# Nanobody variants against a bacterial damage-inducible protein

The target, a bacterial damage-inducible protein: MLQPVYRKKFTKDYKRMQKRGKNIKKLKTIVSTLVKGKSLDRKFLDHTLKGEYSDCRECHIEPDWLLVYMIKNPHIIFIRTGSHADLFKKI

The starting nanobody, numbered sequentially along its chain: QWQLVESGGGLVQAGGSLRLSCTASGFMFSVLVLGWYRQTAGNEREWVAFIGVQGRTNYADSVKGRFTISRDNAKNTVYLQMNSLKPEDTAVYYCAAADLFELRNSWGQGTPVTVSS

This is the structural model for those sequences.
Amino acid sequence: MLQPVYRKKFTKDYKRMQKRGKNIKKLKTIVSTLVKGKSLDRKFLDHTLKGEYSDCRECHIEPDWLLVYMIKNPHIIFIRTGSHADLFKKI
Amino acid sequence: QWQLVESGGGLVQAGGSLRLSCTASGFMFSVLVLGWYRQTAGNEREWVAFIGVQGRTNYADSVKGRFTISRDNAKNTVYLQMNSLKPEDTAVYYCAAADLFELRNSWGQGTPVTVSS
Repeated sequence: MLQPVYRKKFTKDYKRMQKRGKNIKKLKTIVSTLVKGKSLDRKFLDHTLKGEYSDCRECHIEPDWLLVYMIKNPHIIFIRTGSHADLFKKI
Repeated sequence: QWQLVESGGGLVQAGGSLRLSCTASGFMFSVLVLGWYRQTAGNEREWVAFIGVQGRTNYADSVKGRFTISRDNAKNTVYLQMNSLKPEDTAVYYCAAADLFELRNSWGQGTPVTVSS
């Protein structure tokens, strides 16, 4: 059981995905599973990240809908969500 | 609009007890992960305790065995029972909610607690 913390950018990301018509129930289901401290189903491709997001994990809500989060016990920190372009595109 | 309101703070002698309350309005209370934080002047907020939606609790090492967090879903209220208080427990105590449905954090305005020697 973990205490969720939603970063400000995650909130902006989430609202953007909602505006795009994404099924937010999928995100909430994954968030609930992670907050309980349970492992995600293999189909969500949960894995660690490197580089800028070291110490973070990523999973795939959909093939091009990602969730980036970090576990610092007893907290789980929701960092970003969105498409691969939203999260990793540099300008 | 949502609101968290803390109450029950005040002045208490070392070794004494105090019970803080936090009432939530404008939330679906059953989906809140609820916690208490505290802050002294010039320092970051320190996590104290949280209680999950199913009632599981966790505590910071500094308060284990002295503080108890509980929730009453019928009253939309979370409590912090503080026993064996020490001067080091002097802080402003904040109620926090992490909403699993709206996916947002919310904070109360804080209630000051002073523990005198």

All structures and shifts in binding described here come from computation, and none from experiment.

## 1. N105Y

The binder's Asn105, in CDR3, rests against target Val5 and Tyr6 and hydrogen-bonds to the Tyr6 backbone. Should N105Y be avoided?

Yes, predicted binding drops sharply, and the starting design remains the running best. No reliable complex emerges, possibly because tyrosine cannot reproduce asparagine's short polar link to the target strand.

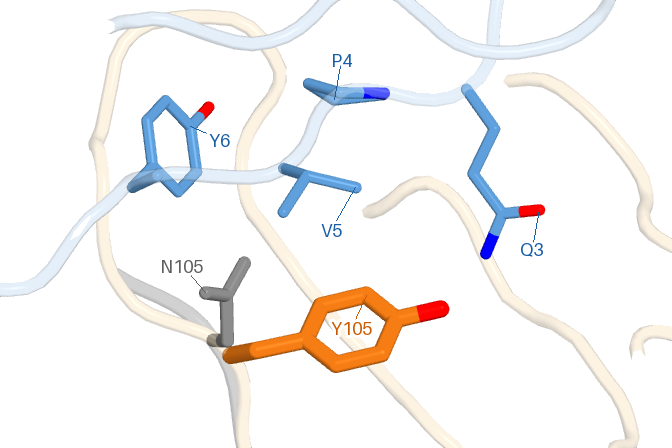
N105Y is laid onto the earlier pose, with the old side chain gray, the new one orange, and target Gln3, Pro4, Val5 and Tyr6 blue. Here and below, any dashes link polar atoms that lie close in one sampled model; the text counts only contacts that most of the models share.

## 2. D99Y

Asp99, in the binder's CDR3, makes a backbone hydrogen bond to target Tyr6. Does D99Y improve on the running best?

No, predicted binding declines steeply, and the variant cannot be placed with confidence. A backbone bond alone does not explain this; aspartate may help shape the loop.

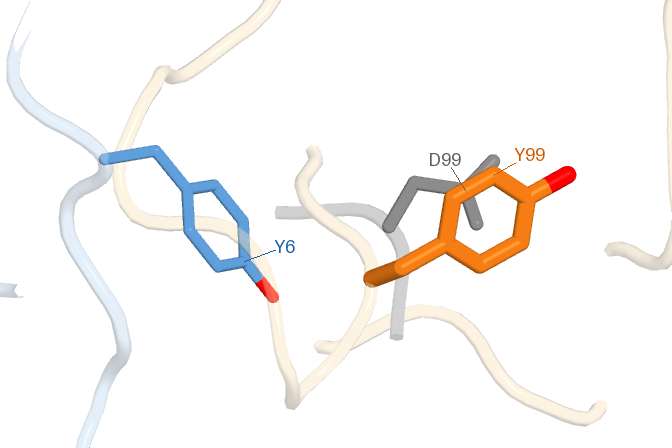
D99Y is overlaid on the earlier pose beside target Tyr6.

## 3. V33I, A98L and R104M

The binder's Val33 (CDR1) lies against target Gln3 and Pro4. In CDR3, Ala98 also meets Pro4, while Arg104 grazes target Tyr6. Are V33I, A98L and R104M together positive, negative or null for affinity?

Strongly negative, by prediction, with no dependable pose. Larger side chains may crowd Pro4, but no single swap can be blamed here.

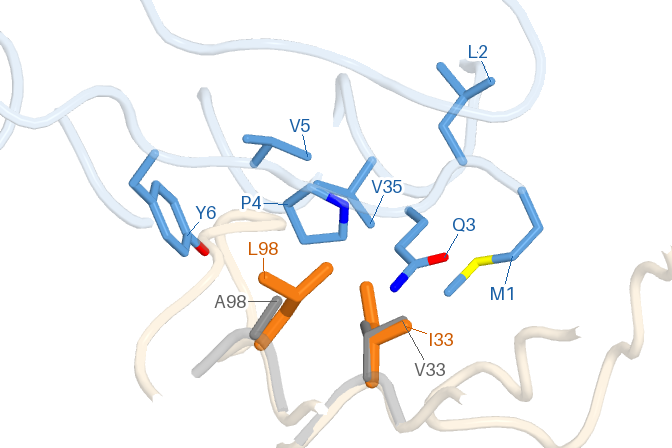
V33I and A98L are overlaid on the earlier pose near target Met1 through Tyr6 and Val35.

## 4. N105M

N105M replaces the binder asparagine that touches target Val5 and bonds to the Tyr6 backbone. Would it be a gain or a loss?

A large predicted loss, leaving the binding position uncertain. Methionine is flexible but has no side-chain amide, which suggests that the hydrogen bond matters.

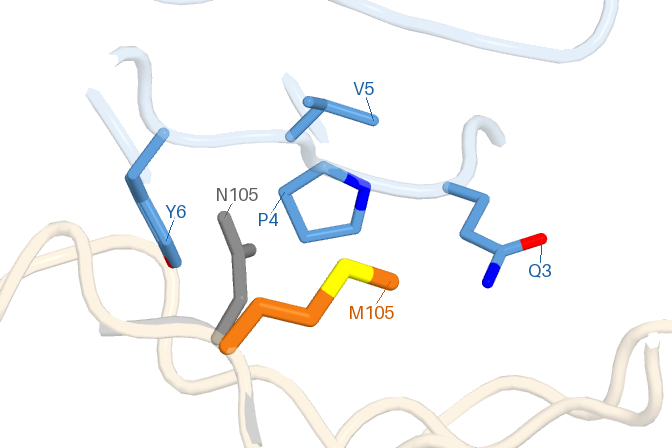
N105M is shown on the earlier pose with target Gln3 through Tyr6.

## 5. V53W, L100Q and R104I

The binder's Leu100 (CDR3) leans on target Val35, while its Val53 (CDR2) and Arg104 (CDR3) only brush target Met1 and Tyr6, respectively. Is binding stronger or weaker with V53W, L100Q and R104I?

Much weaker, as modelled, and no convincing complex forms. Losing leucine's hydrophobic contact is one plausible cause, though the swaps' effects cannot be separated.

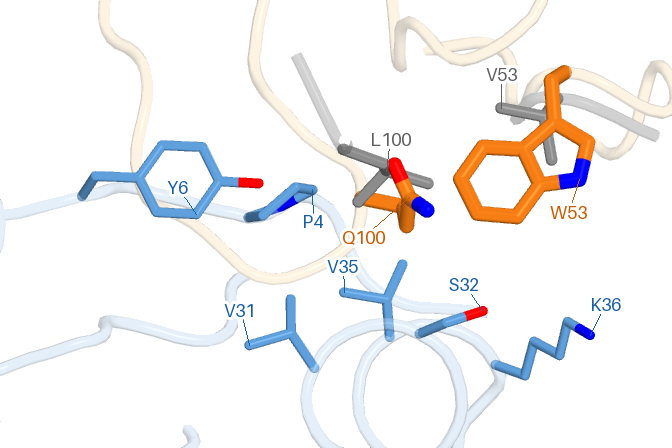
L100Q and V53W are laid onto the earlier pose near target Pro4, Tyr6, Val31, Ser32, Val35 and Lys36.

## 6. D99K

D99K reverses the charge of binder Asp99, which has a backbone bond to target Tyr6. Would this variant lose its grip?

Yes, its grip is expected to loosen greatly, and its pose is unresolved. With both tyrosine and lysine faring badly, aspartate's small size or negative charge may support CDR3 in a way the contacts do not reveal.

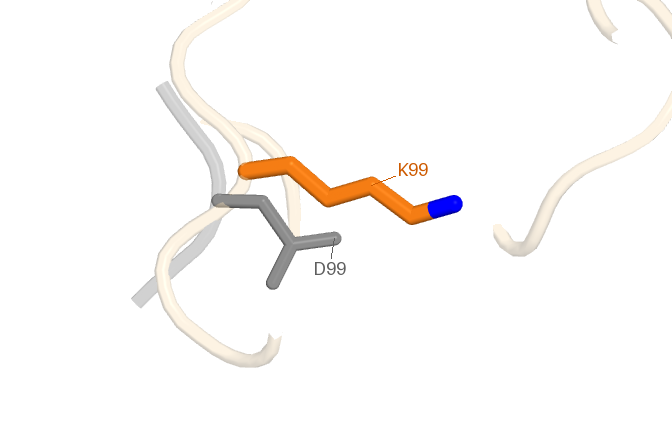
D99K is shown with no target residue close enough to draw.

## 7. N105V

N105V puts a similarly sized, nonpolar residue where binder Asn105 meets target Val5 and Tyr6. Is this a swap to avoid?

Yes, computed binding falls a long way, without a trustworthy pose. Aromatic, flexible and compact replacements all fare poorly, so the likely requirement is asparagine's polar chemistry.

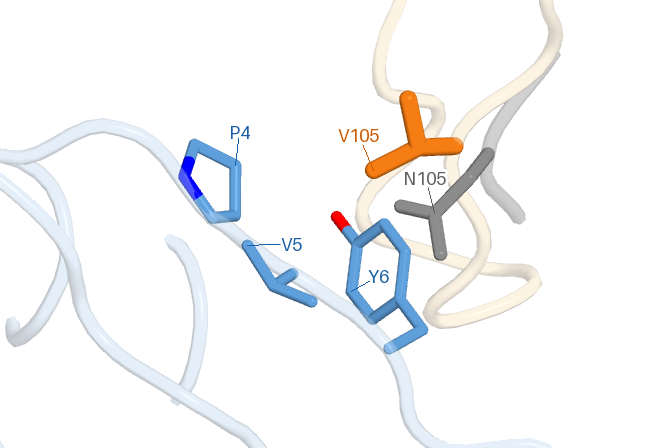
N105V is overlaid on the earlier pose beside target Pro4, Val5 and Tyr6.

## 8. F101D

The binder's Phe101, in CDR3, makes a backbone hydrogen bond to Lys28 on a target helix. Does F101D bind better than the running best?

Yes, predicted binding improves, and this variant becomes the running best. Asp101 keeps the backbone bond and adds a salt bridge to Lys28. A polar side chain probably suits this charged neighbour better than an oily ring does.

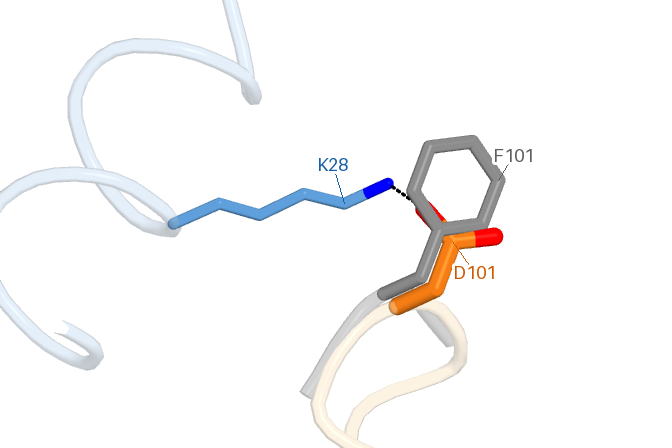
F101D is shown beside target Lys28.

## 9. N58I

Asn58, in the binder's CDR2, only skims target Pro74. Does N58I rate as positive, negative or null for affinity?

Positive, according to the prediction, and the swap is carried forward with F101D. Ile58 nestles against target Met1 and Pro74. Meanwhile, binder Tyr37 loses its hydrogen bond to target Gln3, and binder Phe50 loses its packing against target Met1 and Leu2. The new hydrophobic contact apparently outweighs these losses.

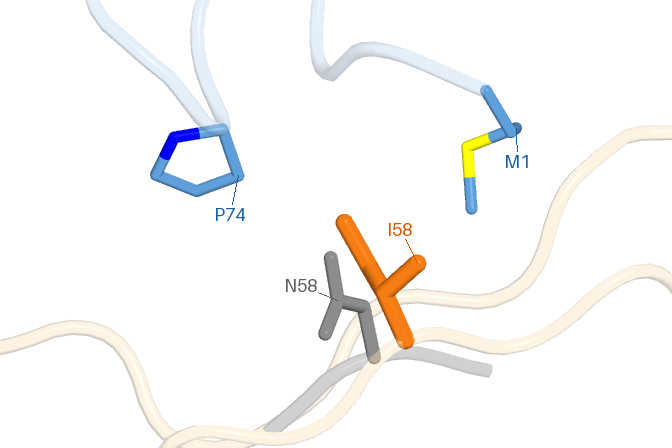
N58I is shown with target Met1 and Pro74.

## 10. I58N, D101E and E102R

In the binder, Ile58 touches target Met1 and Pro74, Asp101 pairs with target Lys28, and Glu102 (CDR3) makes a backbone bond to target Tyr14. Would I58N, D101E and E102R add up to a gain or a loss?

A predicted loss, so the running best stands. Glu101 keeps the Lys28 bonds, and binder Tyr37 and Trp47 gain hydrogen bonds to target Gln3. However, Asn58 scarcely reaches Pro74, and Arg102 loses the Tyr14 bond. Either lapse could account for the decline.

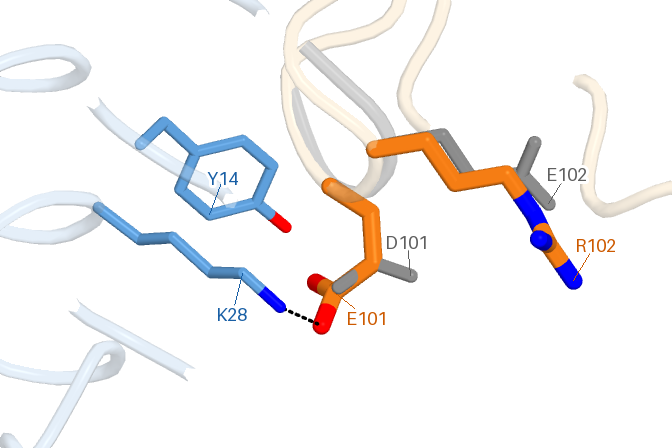
D101E and E102R are shown with target Tyr14 and Lys28.

## 11. A98L

A98L, now alone, enlarges the binder alanine that sits against target Pro4. Which word fits its binding, stronger or weaker?

Far weaker, in the prediction, with no settled pose. The space beside the rigid proline ring is probably too tight for leucine.

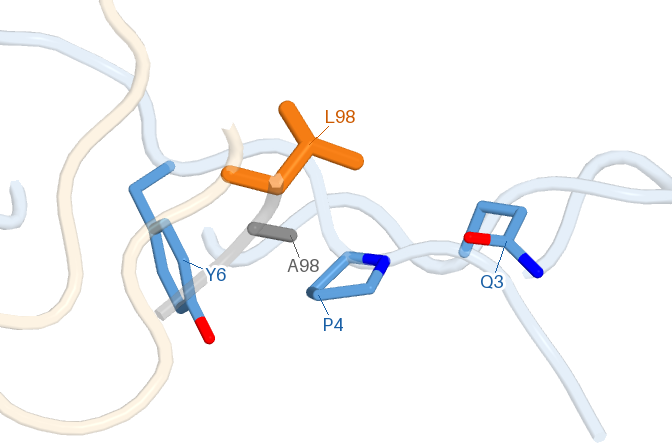
A98L is shown near target Gln3, Pro4 and Tyr6.

## 12. D101Q

D101Q removes the charge that lets binder Asp101 form a salt bridge with target Lys28. Would the grip loosen?

No, the modelled grip stays about the same, and the running best keeps Asp101. Gln101 retains the backbone bond and lies along Lys28. The salt bridge therefore seems dispensable when another polar residue can pack there.

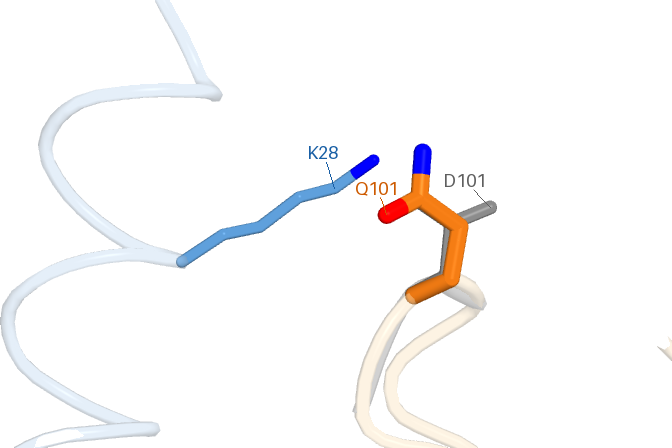
D101Q is shown beside target Lys28.

## 13. F50S, R56S and D101E

In the binder's CDR2, Phe50 covers target Gln3, Pro74 and His75, and Arg56 grazes target Met1 and Lys36. Binder Asp101 pairs with target Lys28. Should the combination of F50S, R56S and D101E be avoided?

No, it boosts predicted binding and becomes the running best. Ser50 hydrogen-bonds to Gln3, Ser56 settles against Met1, and Glu101 adds packing to its Lys28 bonds, although binder Ile58 loses its packing with Pro74. Smaller CDR2 residues and a longer acid may fit more closely, but the credit belongs to the set.

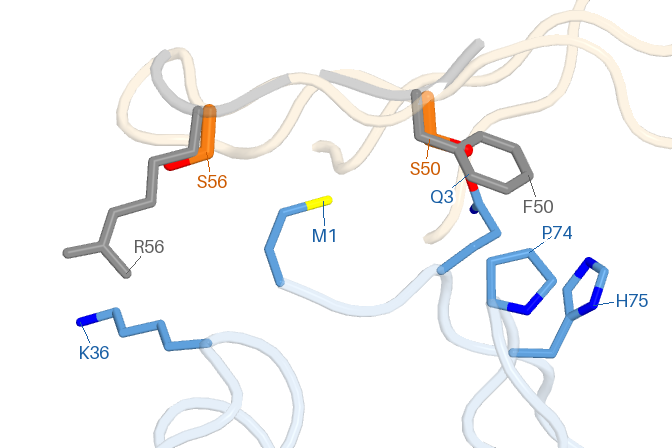
F50S and R56S are shown with target Met1, Gln3, Lys36, Pro74 and His75.

## 14. L100N

L100N puts a polar amide where binder Leu100 meets target Val35. Is binding improved over the running best?

No, computed binding declines sharply. Asn100 hydrogen-bonds to target Tyr6, but the Val35 contact disappears, as does binder Asp99's backbone bond to Tyr6. New hydrogen bonds here and elsewhere in CDR3 seem a poor substitute for leucine's hydrophobic fit.

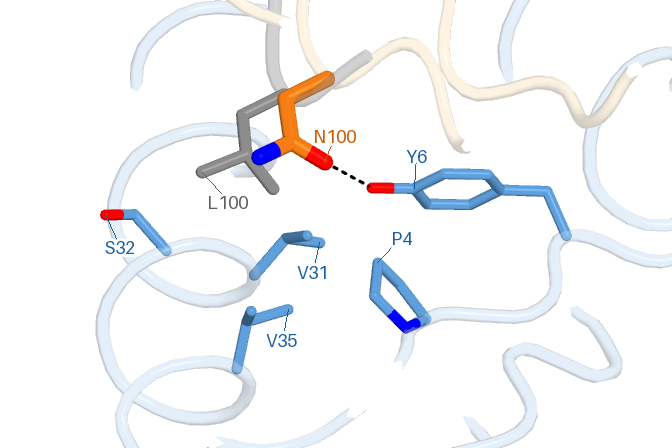
L100N is shown among target Pro4, Tyr6, Val31, Ser32 and Val35.

## 15. L100I

L100I keeps a hydrophobic binder residue opposite target Val35 but moves its branch nearer the backbone. Is that positive, negative or null for affinity?

Negative, as predicted, so leucine stays. Ile100 misses Val35 and only brushes target Tyr6 and Lys28, while binder Glu101 and Leu103 lose their packing against Lys28. Shape appears to matter as well as hydrophobicity.

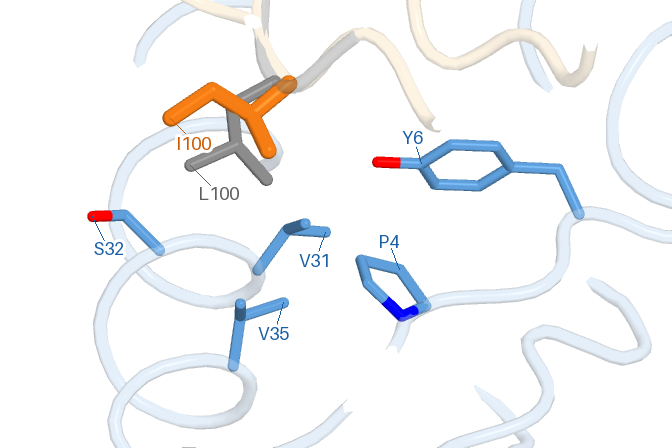
L100I is shown with target Pro4, Tyr6, Val31, Ser32 and Val35.

## 16. L100T

L100T trades the binder leucine touching target Val35 for a shorter, partly polar residue. Would that be a gain or a loss?

A modelled loss. Thr100 makes only glancing contact with target Tyr6, and binder Asp99 loses its backbone bond there. Like asparagine and isoleucine, threonine probably lacks leucine's fit against Val35.

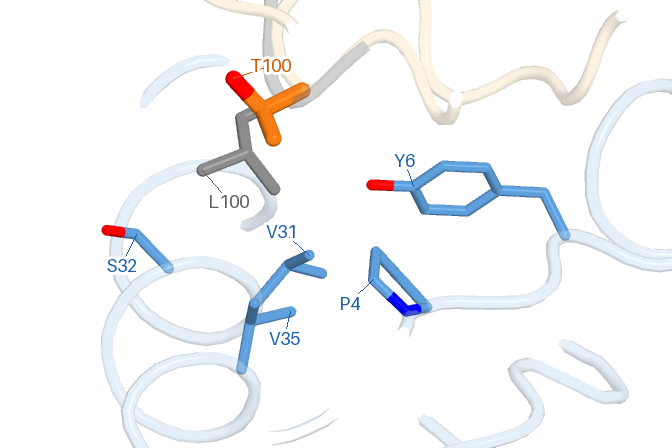
L100T is shown near target Pro4, Tyr6, Val31, Ser32 and Val35.

## 17. S50G

S50G removes the binder side chain that touches and hydrogen-bonds to target Gln3. Is binding stronger or weaker?

Neither; it is predicted to be about equal, and Ser50 is retained. Gly50 hardly contacts target Met1 or Gln3, which suggests that serine's hydrogen bond adds little overall.

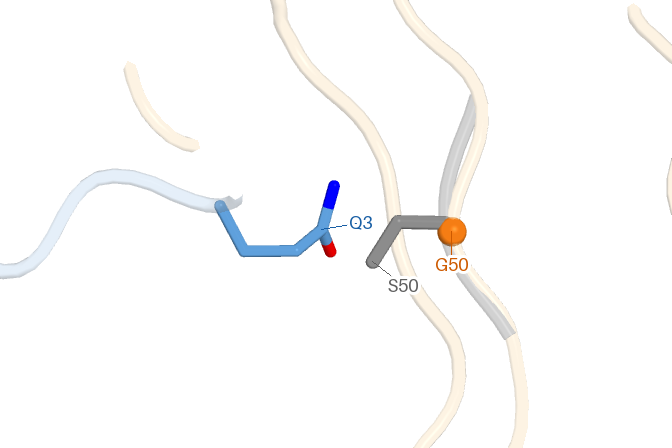
S50G is shown beside target Gln3.

## 18. V33S, G52A and A98D

The binder's Val33 meets target Gln3 and Pro4, its Ala98 meets Pro4, and its Gly52 (CDR2) skims target Met1. Would V33S, G52A and A98D loosen the grip?

Yes, the expected grip is far looser, and no credible pose is found. Polar or charged groups may suit the nonpolar Pro4 ring poorly, though G52A could also contribute.

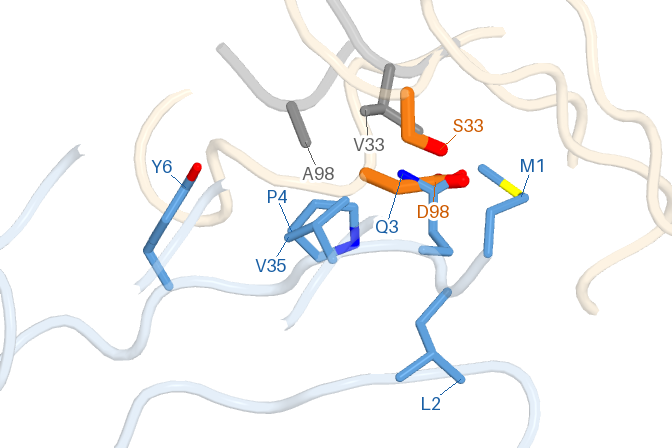
V33S and A98D are overlaid on the earlier pose near target Met1 through Pro4, Tyr6 and Val35.

## 19. L103D

The binder's Leu103, in CDR3, sits among target Tyr6, Phe10, Tyr14, Leu27 and Lys28. Should L103D be avoided?

Yes, predicted binding drops steeply, with no reliable placement. This largely aromatic and aliphatic pocket would probably strip water from aspartate while losing leucine's packing.

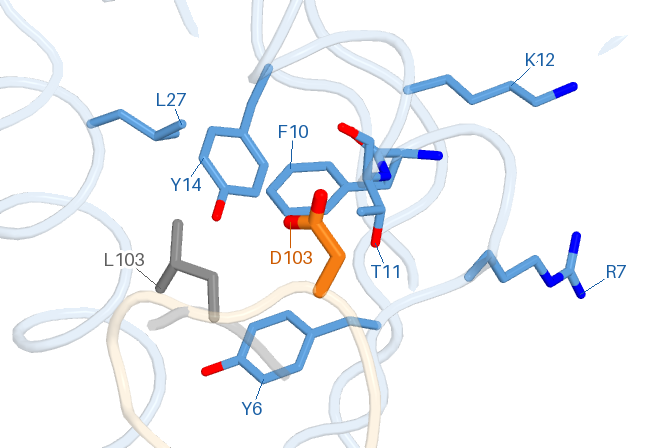
L103D is laid onto the earlier pose among target residues including Tyr6, Phe10, Tyr14 and Leu27.

## What this target wants from a binder

The best design overall carries F50S, R56S, N58I and F101E and is predicted to bind far better than the start, with a confidently modelled interface: QWQLVESGGGLVQAGGSLRLSCTASGFMFSVLVLGWYRQTAGNEREWVASIGVQGSTIYADSVKGRFTISRDNAKNTVYLQMNSLKPEDTAVYYCAAADLEELRNSWGQGTPVTVSS

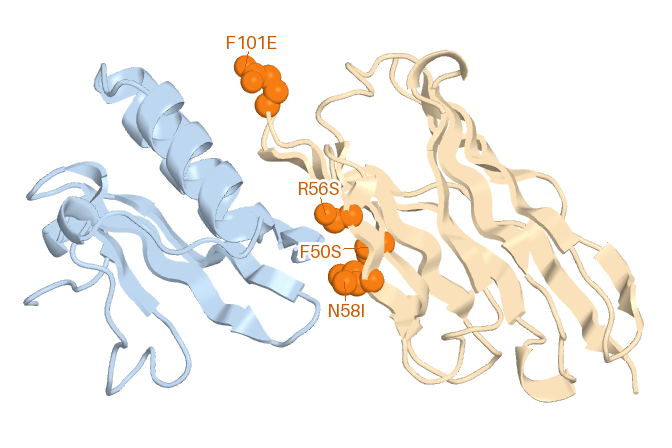
The final complex shows the target in pale blue and the binder in pale orange, with side chains that differ from the start as orange spheres.

The predictions favor an interface carried largely by CDR3. Binder Leu103 fills the pocket around target Phe10, Tyr14 and Leu27, and binder Leu100 reaches target Val35. Along the target's Gln3 to Tyr6 strand, the preferred binder residues are a small Ala98 beside Pro4, with Asp99 and Asn105 bonding to Tyr6. Binder position 101 does well with an acid or a neutral amide facing target Lys28.

In CDR2, they favor hydrophobic Ile58 near target Met1 and accept small residues at 50 and 56, though the serines' benefit is seen only in combination. Binder Val33 and Glu102 look worth keeping, on evidence from combined swaps alone. Framework Tyr37 and Trp47 contact the target around Pro74 and His75, but are never varied.

The predictions argue against bulk at binder position 98, tyrosine or lysine at 99, polar or beta-branched residues at 100, an acid at 103, and hydrophobic or aromatic replacements at 105.